The site on the I/LWEQ domain-containing protein from Gongylonema pulchrum posed a problem of shape and solvation. Its helices presented small and aliphatic side chains interspersed with charged ones, so a binder had to cover nonpolar surface without stranding charges away from water. All structures and outcomes described here were computational predictions, untested by experiment.

The target sequence was: MLVACKVKSDLDSRAMQRLQSAGHAVKTATEHLVHAARSAIHEDERTFIISQRMVSGIAQVMDAQEQVLRKERELIEARGKLAALNKARYERGISPSADR

The starting binder, an 83-residue minibinder, was: MSDERRRRRARDRQRFLDAADDLLDVLESAEEIIEEIIEETDDDELKEELEEYAEVIDATRGEAGEALPEIAEFLEELADDDD

Predicted complex (target, then binder):
């Protein structure tokens, strides 16, 4: 339990929860922006010209969001590797019958 | 141009500006959270990844920030009301 408690403290900490919440907020706000931009493009030729720059900027926002999500998956993978190492140490220190 | 079309254009522009402003606020808050976590962590690998995350967020803020003035300028060019 000691090693598992440390891993949970590091990986399930307030910091990771805040990071995931921030990523969700970015994704939601980006989706709203993309939706609003699509409406502007369909309704107005003059807005369409300016919105072509916005479409390019929005594509970069979506790429940045994908990079953020990729980094989040990399962090989750690192937590998984740490948990596997701690599980292996726990199994060596505790009977396989998991009496505890 | 019809009143209905003009009213729809104004609504769509305002919704776009509101959504962009909301995105900027959310990105700023996220960057603040990341900076706090960087100060709290001693793990150099996590710190480095958080710094990359903050860089992506900062780039996204810059792109949204460029777009807002362009739309505002376009709204002024329409010059439909003096108010």
């Amino acid at each position: 339990m000691l090693v598992a408690c440390k891993v949970k403290s590091d990986l399930d900490s307030r910091a990771m929860q805040r990071l995931q919440s921030a990523g969700h907020a970015v994704k939601t706000a980006t989706e709203h922006l993309v939706h609003a931009a699509r409406s502007a493009i369909h309704e107005d030729e003059r807005t369409f010209i300016i919105s072509q720059r916005m479409v390019s900027g929005i594509a970069q926002v979506m790429d940045a969001q994908e990079q953020v999500l990729r980094k989040e998956r990399e962090l989750i993978e690192a937590r998984g590797k740490l948990a596997a190492l701690n599980k292996a140490r726990y199994e060596r220190g505790i009977s396989p019958s998991a009496d505890r | 141009m019809s009143d209905e079309r003009r009213r729809r254009r104004a609504r769509d522009r305002q919704r776009f500006l509101d959504a962009a402003d909301d995105l900027l606020d959310v990105l700023e808050s996220a960057e603040e959270i990341i900076e706090e976590i960087i100060e709290e962590t001693d793990d150099d690998e996590l710190k480095e990844e958080l710094e990359e995350y903050a860089e992506v967020i900062d780039a996204t803020r810059g792109e949204a920030g460029e777009a807002l003035p362009e739309i505002a300028e376009f709204l002024e060019e329409l010059a439909d009301d003096d108010d």

Every substitution was made in the binder, and each mutant was built on and compared with the baseline, the best design up to that point.

## Mutant 1

Introducing Glu36→Met + Tyr53→His + Val56→Ser + Leu78→Asp was predicted to weaken binding. No reliable pose emerged. In the baseline, the binder's Tyr53 and Val56 had covered the target's Val68, while Glu36 paired with target Arg18 and Leu78 touched target Arg46. Removing a salt bridge while making nonpolar contacts more polar plausibly cost too much.

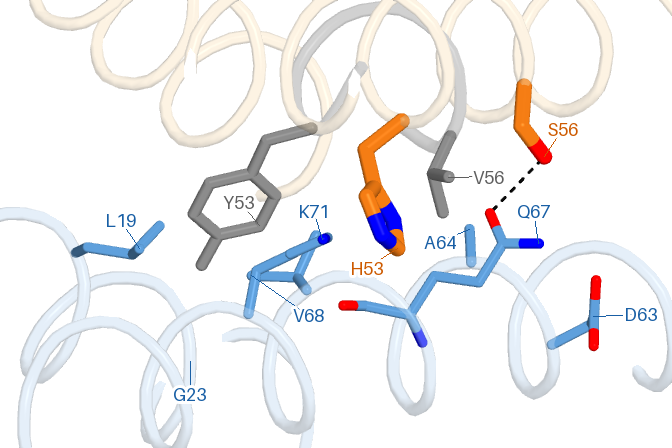
Tyr53→His and Val56→Ser near target Leu19, Ala64 and Val68, with old side chains gray, new ones orange and target residues blue. Dashes in these pictures mark polar contacts in a single prediction; some don't hold up in repeat predictions, and the text doesn't count them.

## Mutant 2

The Ala19→Leu + Ile33→Val + Tyr53→Leu + Val56→Glu mutant was predicted to associate less readily than the baseline. Its placement was uncertain. Glu56 may have brought a carboxylate against the target's nonpolar Ala64 and Val68, and the enlarged binder residue 19 may have crowded target Leu33.

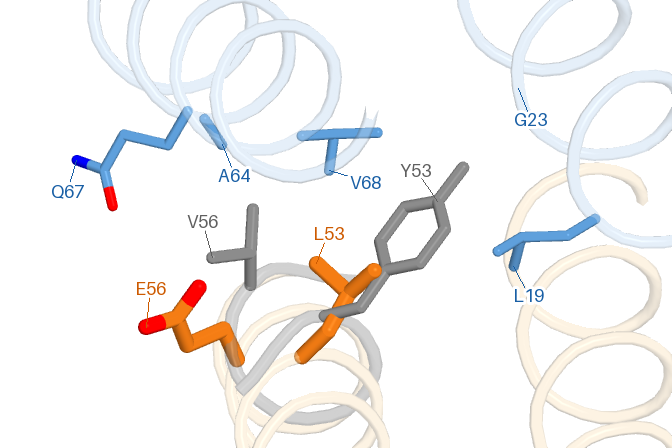
Tyr53→Leu and Val56→Glu, laid onto the earlier pose, near target Leu19, Ala64 and Val68.

## Mutant 3

Ala20→Gln + Val26→Ile + Tyr53→Phe + Glu70→Lys showed a loss of computed affinity. The complex could not be modelled with confidence. Binder Glu70 had paired with target Arg53, which lysine would be expected to repel, and Ile26 added bulk where the binder already met the target's Ala25 and Val26.

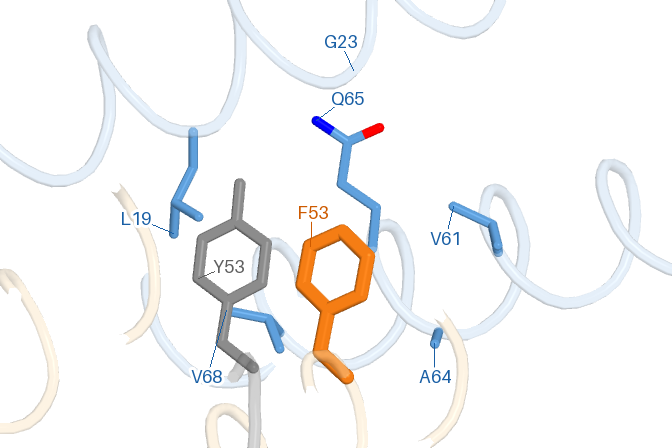
Tyr53→Phe beside target Leu19, Ala64 and Val68.

## Mutant 4

Ala30→Val + Val56→Tyr + Glu70→Asp + Phe74→Met produced looser predicted binding, again without a dependable pose. Tyrosine may have been too large for the space valine occupied against target Ala64 and Val68. The binder also gave up the ring that had rested on target Arg46, Thr47 and Ile50, so the cause remained ambiguous.

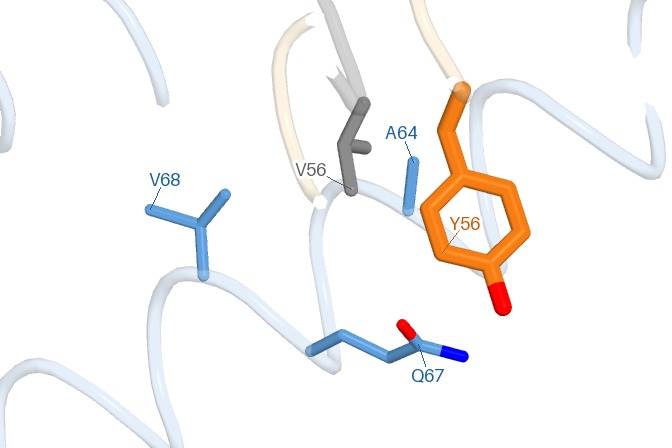
Val56→Tyr beside target Ala64, Gln67 and Val68.

## Mutant 5

Arg9→Leu + Val26→Phe + Thr60→Ile + Glu77→Gln was predicted to be unfavorable for binding. No arrangement of the chains was convincing. Binder positions 26 and 60 had faced the target's Val26 and Val61, respectively, and enlarging both could have held the helices apart. Leucine also could not sustain binder Arg9's salt bridge to target Asp44.

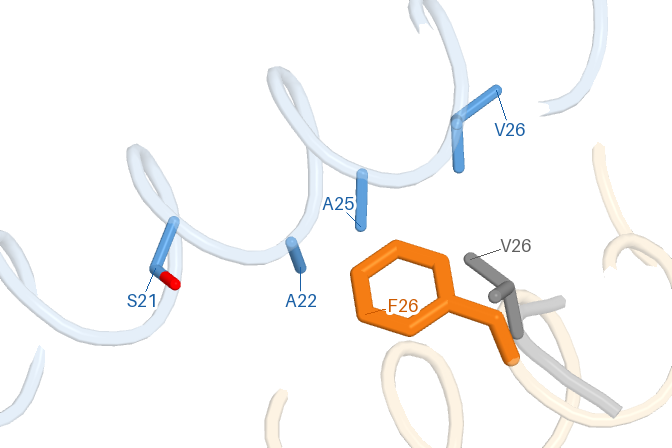
Val26→Phe, laid onto the earlier pose, near target Ala22, Ala25 and Val26.

## Mutant 6

After Ile33→Met + Glu52→Asp + Val56→Ile + Leu78→Phe, predicted binding was about unchanged, and the starting design remained the baseline. The shorter Asp52 lost the salt bridge to target Lys71, while Met33 reached target Leu19 as well as Arg18. Ile56 shifted to target Val61 and Phe78 to target Asp44, apparently exchanging contacts without net benefit.

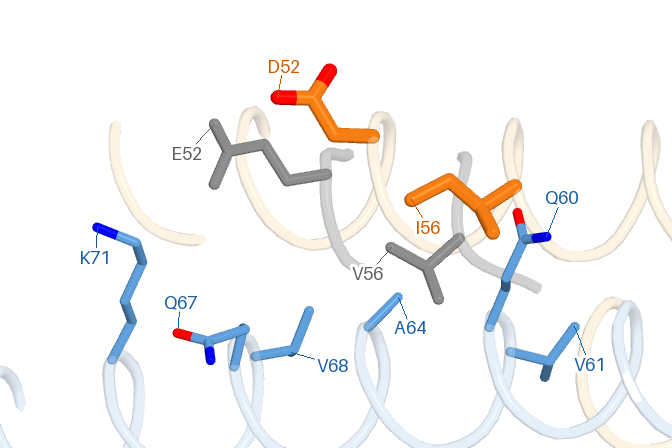
Val56→Ile and Glu52→Asp near target Val61, Val68 and Lys71.

## Mutant 7

Introducing Ile33→Val + Thr60→Ala + Glu63→Lys + Ala64→Thr was predicted to improve binding greatly, and this mutant became the baseline. The pose shifted. Binder residues 60 and 63 left target Val61 and Gln60, respectively, to settle against target Ala64, and Thr64 gained a hydrogen bond to target Gln65. Val33 still touched target Arg18, which acquired a salt bridge from binder Glu40. A smaller residue 60 may have let the helices nest more closely, although no substitution was isolated.

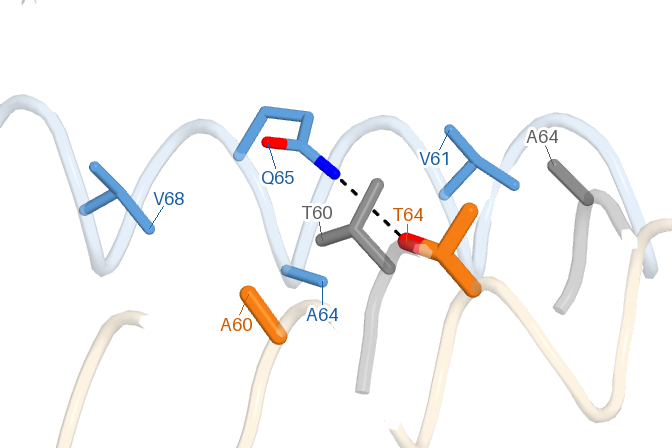
Thr60→Ala and Ala64→Thr facing target Val61, Ala64 and Gln65.

## Mutant 8

The Leu27→Tyr mutant was predicted to associate more readily and replaced the baseline. Tyrosine kept leucine's contact with target Val26 but lost that with target Gln65, whose hydrogen bond to binder Thr64 also disappeared. Elsewhere, binder Leu23, Ala67 and Phe74 gained contacts with target Thr30, Gln60 and Ser51, respectively. The benefit belonged to this substitution, but local contacts did not explain it; the ring may have adjusted the binder's overall seating.

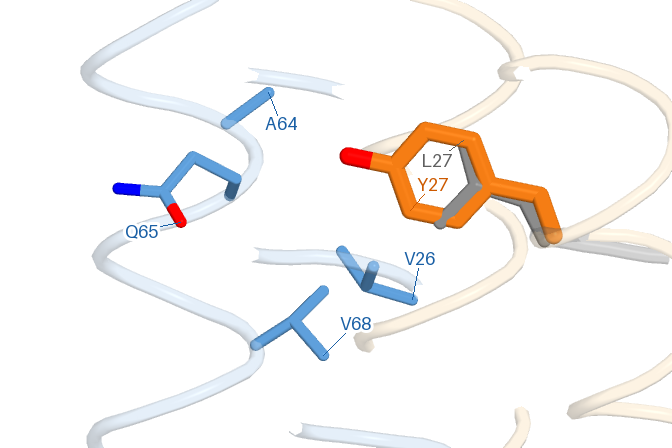
Leu27→Tyr near target Val26, Gln65 and Val68.

## Mutant 9

Relative to the baseline, Glu52→Asp showed essentially no change in computed affinity and was not retained. Aspartate, one methylene shorter, only grazed target Lys71 and lost the salt bridge. That pair therefore seemed to contribute little, as is common for charges that water can solvate.

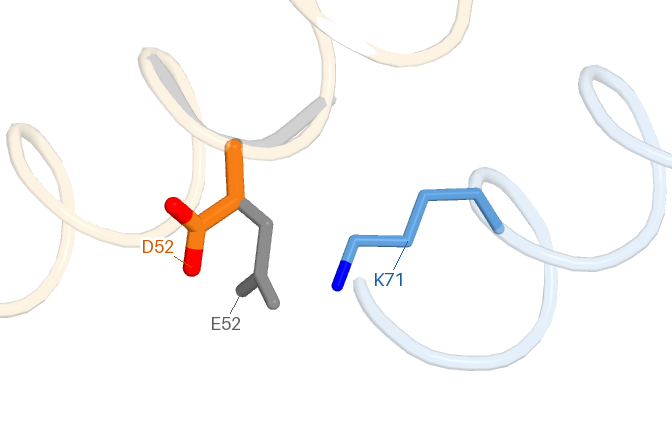
Glu52→Asp beside target Lys71.

## Mutant 10

Ala20→Val + Asp42→Gln + Phe74→Tyr + Asp82→Tyr produced looser modelled binding. Tyr74 kept target Ile50 but exchanged Ser51 and Met54 for Arg53, which lost its salt bridge to binder Glu77. Tyr82 replaced an ion pair with simple packing on target Arg46. These losses apparently outweighed Val20's fuller contact with target Leu33.

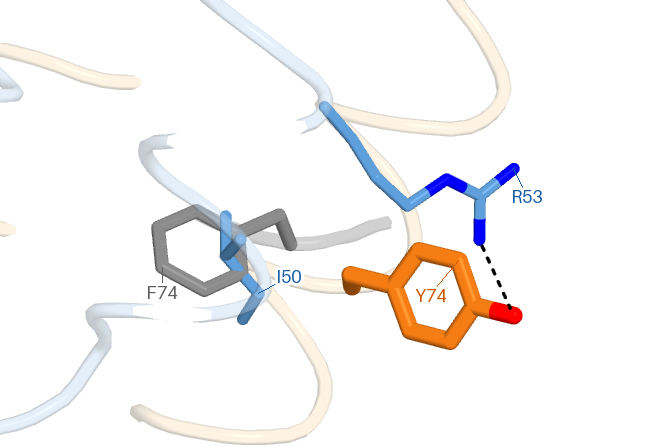
Phe74→Tyr near target Ile50 and Arg53, with the old binder laid onto the new pose.

## Mutant 11

Ile34→Ala + Ile37→Phe + Val56→Ala + Asp82→His was predicted to be neutral and was set aside. Phe37 extended the existing contact with target Ala15, Arg18 and Leu19 to Leu11. However, Ala56 no longer reached target Gln67 or Val68, and His82 lacked the salt bridge to target Arg46. Gains and losses may have cancelled.

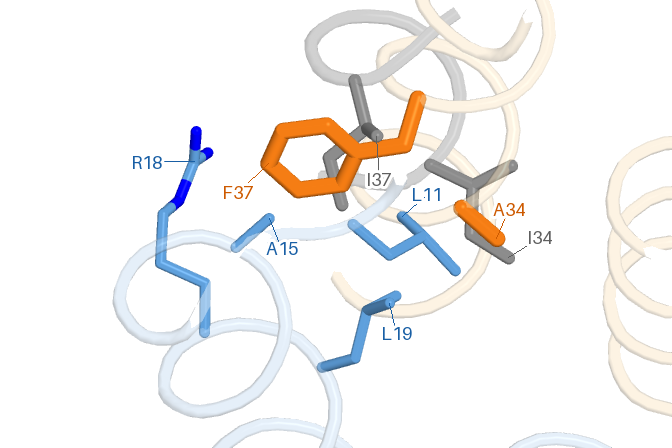
Ile37→Phe and Ile34→Ala near target Leu11, Ala15, Arg18 and Leu19.

## Mutant 12

After Arg15→Gln + Ala30→Pro + Ile57→Leu + Lys63→Asp, predicted binding was reduced. The new contacts did not explain this: Pro30 met target Ala22 and Val26, Leu57 retained target Val68, and Asp63 made a backbone hydrogen bond with target Gln60. Proline, which lacks an amide hydrogen, may have strained the binder's first helix.

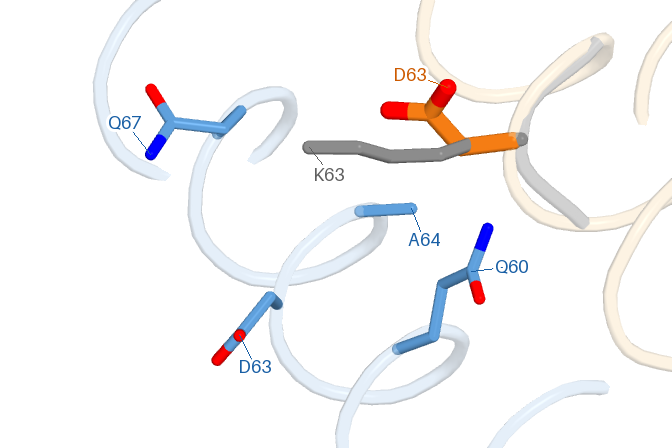
Lys63→Asp near target Gln60, Asp63, Ala64 and Gln67.

## Mutant 13

Introducing Val26→Thr + Ile37→Leu + Leu68→Ala + Glu70→Arg was predicted to weaken binding markedly. Thr26 and Leu37 kept their predecessors' partners, but Ala68 fell short of target Leu33, and Arg70 exchanged the salt bridge with target Arg53 for a hydrogen bond to target Gln60. Lost nonpolar packing and reversed charge were both plausible causes.

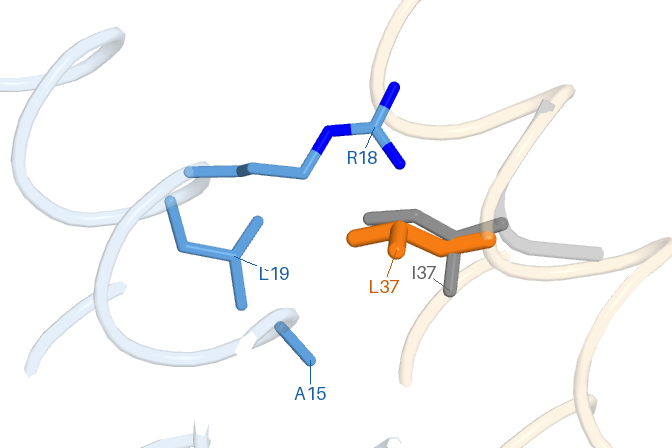
Ile37→Leu against target Ala15, Arg18 and Leu19.

## Mutant 14

The Arg9→Tyr + Val26→Ala + Ala30→Phe + Tyr53→Leu mutant was predicted to associate more readily and became the baseline. Whereas binder Ala30 had scarcely reached target Ala22, Phe30 spanned the target's Ala22, Gly23, Val68 and Glu72. Leu53 withdrew from target Leu19, Val68 and Leu75, keeping Lys71 and Glu72. It may have made room for the new ring, which was absent when the same leucine appeared in mutant 2. Ala26 still met target Ala25 and Val26, and Tyr9 packed against target Asp44, removing a positive charge near target Arg46.

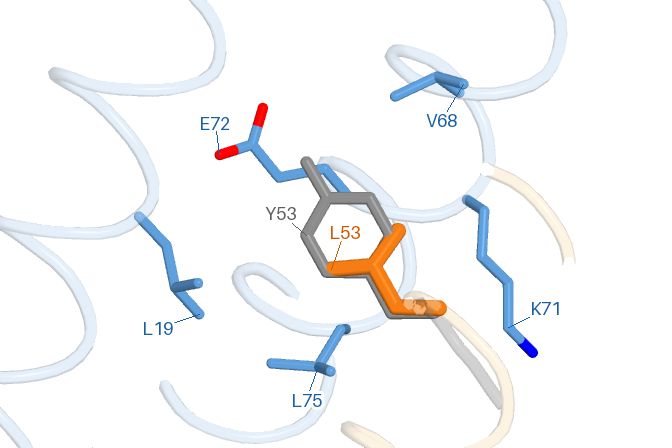
Tyr53→Leu near target Leu19, Val68, Lys71 and Glu72.

## Mutant 15

Arg5→His + Phe16→Ile + Asp42→Gln + Phe74→Trp showed no appreciable change in computed affinity, leaving the baseline in place. Trp74 retained target Met54 while exchanging Ile41 and Ser51 for Ile50 and Arg53. Ile16 traded target Leu33 for Ala36, and His5 removed a like charge near target Arg46. These regions seemed to accommodate alternative nonpolar shapes.

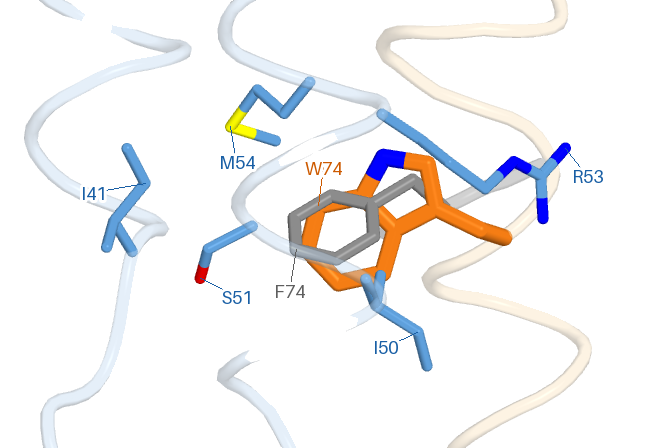
Phe74→Trp near target Ile41, Ile50, Arg53 and Met54.

## Mutant 16

Arg8→Glu + Ala26→Pro + Ala60→Val + Leu75→Ile produced much looser predicted binding. Pro26 retained target Ala25 and Val26 but probably disturbed its own helix. Val60 touched target Val68 as well as Ala64, yet binder Ala67 lost target Gly57 and Gln60, suggesting that the extra bulk pried the helices apart. New contacts from Glu8 and Ile75 did not compensate.

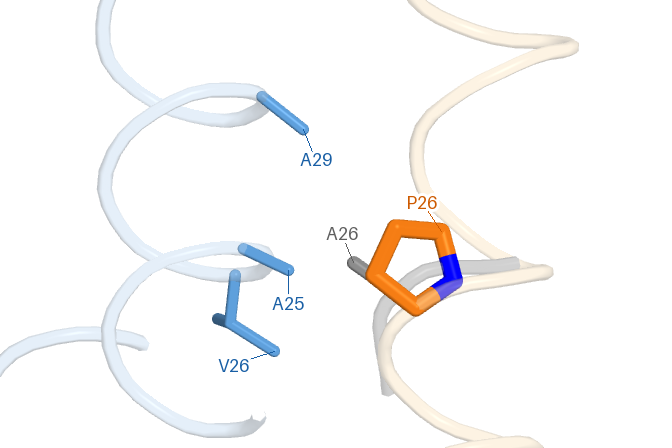
Ala26→Pro facing target Ala25, Val26 and Ala29.

## Mutant 17

Tyr27→Leu + Leu53→Tyr + Thr64→Tyr + Ile71→Leu was predicted to be strongly unfavorable, and no trustworthy pose was found. It undid the beneficial tyrosine at binder position 27 and restored a ring at 53 that might have competed with binder Phe30. Tyr64 could also have crowded target Val61 and Ala64, while Leu71 altered a side chain seated on target Met54, Gly57 and Ile58.

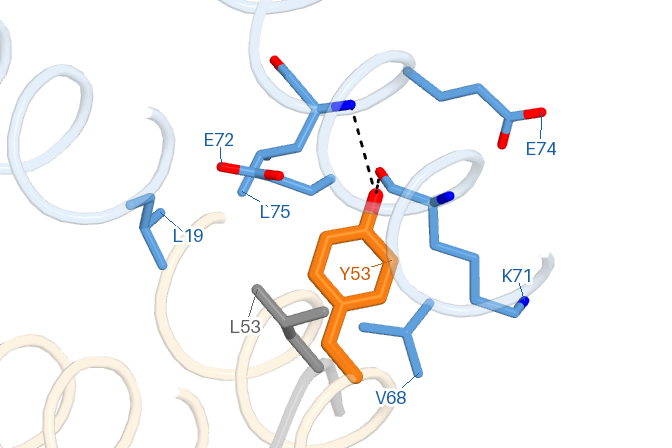
Leu53→Tyr near target Leu19, Val68, Lys71 and Glu72.

## Mutant 18

After Ala20→Lys + Glu52→Lys + Leu75→Val + Asp81→Phe, predicted binding was about unchanged, and the baseline stood. Lys52 gave up the salt bridge to target Lys71, consistent with mutant 9. Phe81 found target Arg46, while positions 20 and 75 remained marginal to the interface.

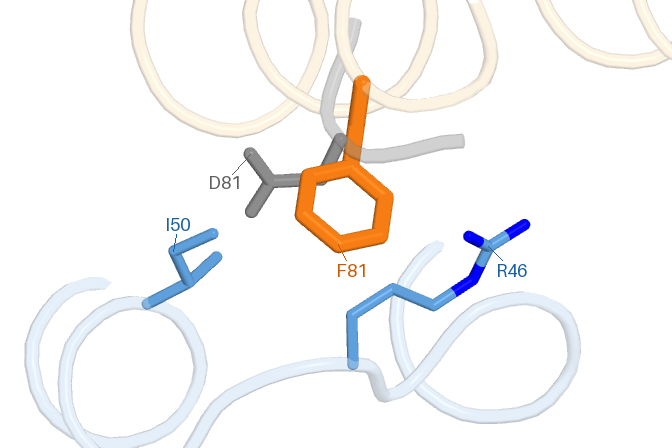
Asp81→Phe near target Arg46 and Ile50.

## Requirements of the site

The best design was mutant 14, which carried the substitutions of mutants 7 and 8 alongside its own. It had a confidently modelled interface and was predicted to bind far better than the starting design.

Its sequence was: MSDERRRRYARDRQRFLDAADDLLDAYESFEEVIEEIIEETDDDELKEELEELAEVIDAARGKTGEALPEIAEFLEELADDDD

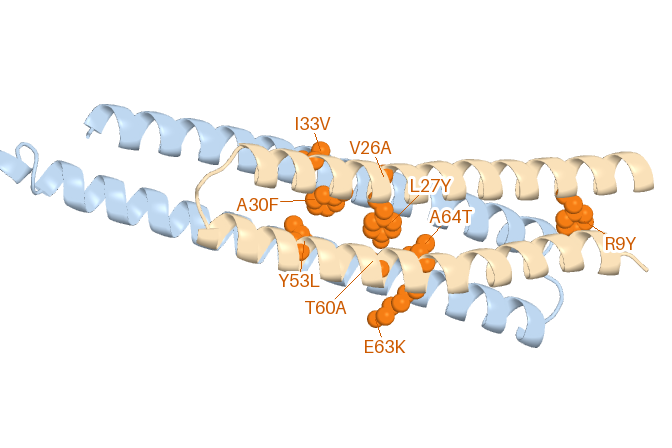
The whole final complex, with the target pale blue, the binder pale orange and side chains differing from the start as orange spheres.

The predictions favored nonpolar side chains matched to the available space. Binder Phe16, Leu23 and Leu68 covered target Leu33, Ile37 met target Leu19, Val56 and Ile57 met target Val68, and Ile71 and Phe74 covered target Met54. Alanine was preferred at binder positions 26 and 60, where the helices appeared to approach closely. Rings were favored at 27, against target Val26, and at 30, over target Ala22 and Gly23, with the smaller leucine at 53. Of these, only Tyr27 was shown to help on its own.

At the margins, the favored design placed glutamates against target Arg18 and Arg53, whereas pairing with target Lys71 appeared dispensable. Subject to the ambiguity of grouped substitutions, the predictions argued against proline within the first helix, added bulk at binder positions 26 and 60, polar or aromatic residues at 56, truncation of binder Leu68, and positive charge at 70, near target Arg53.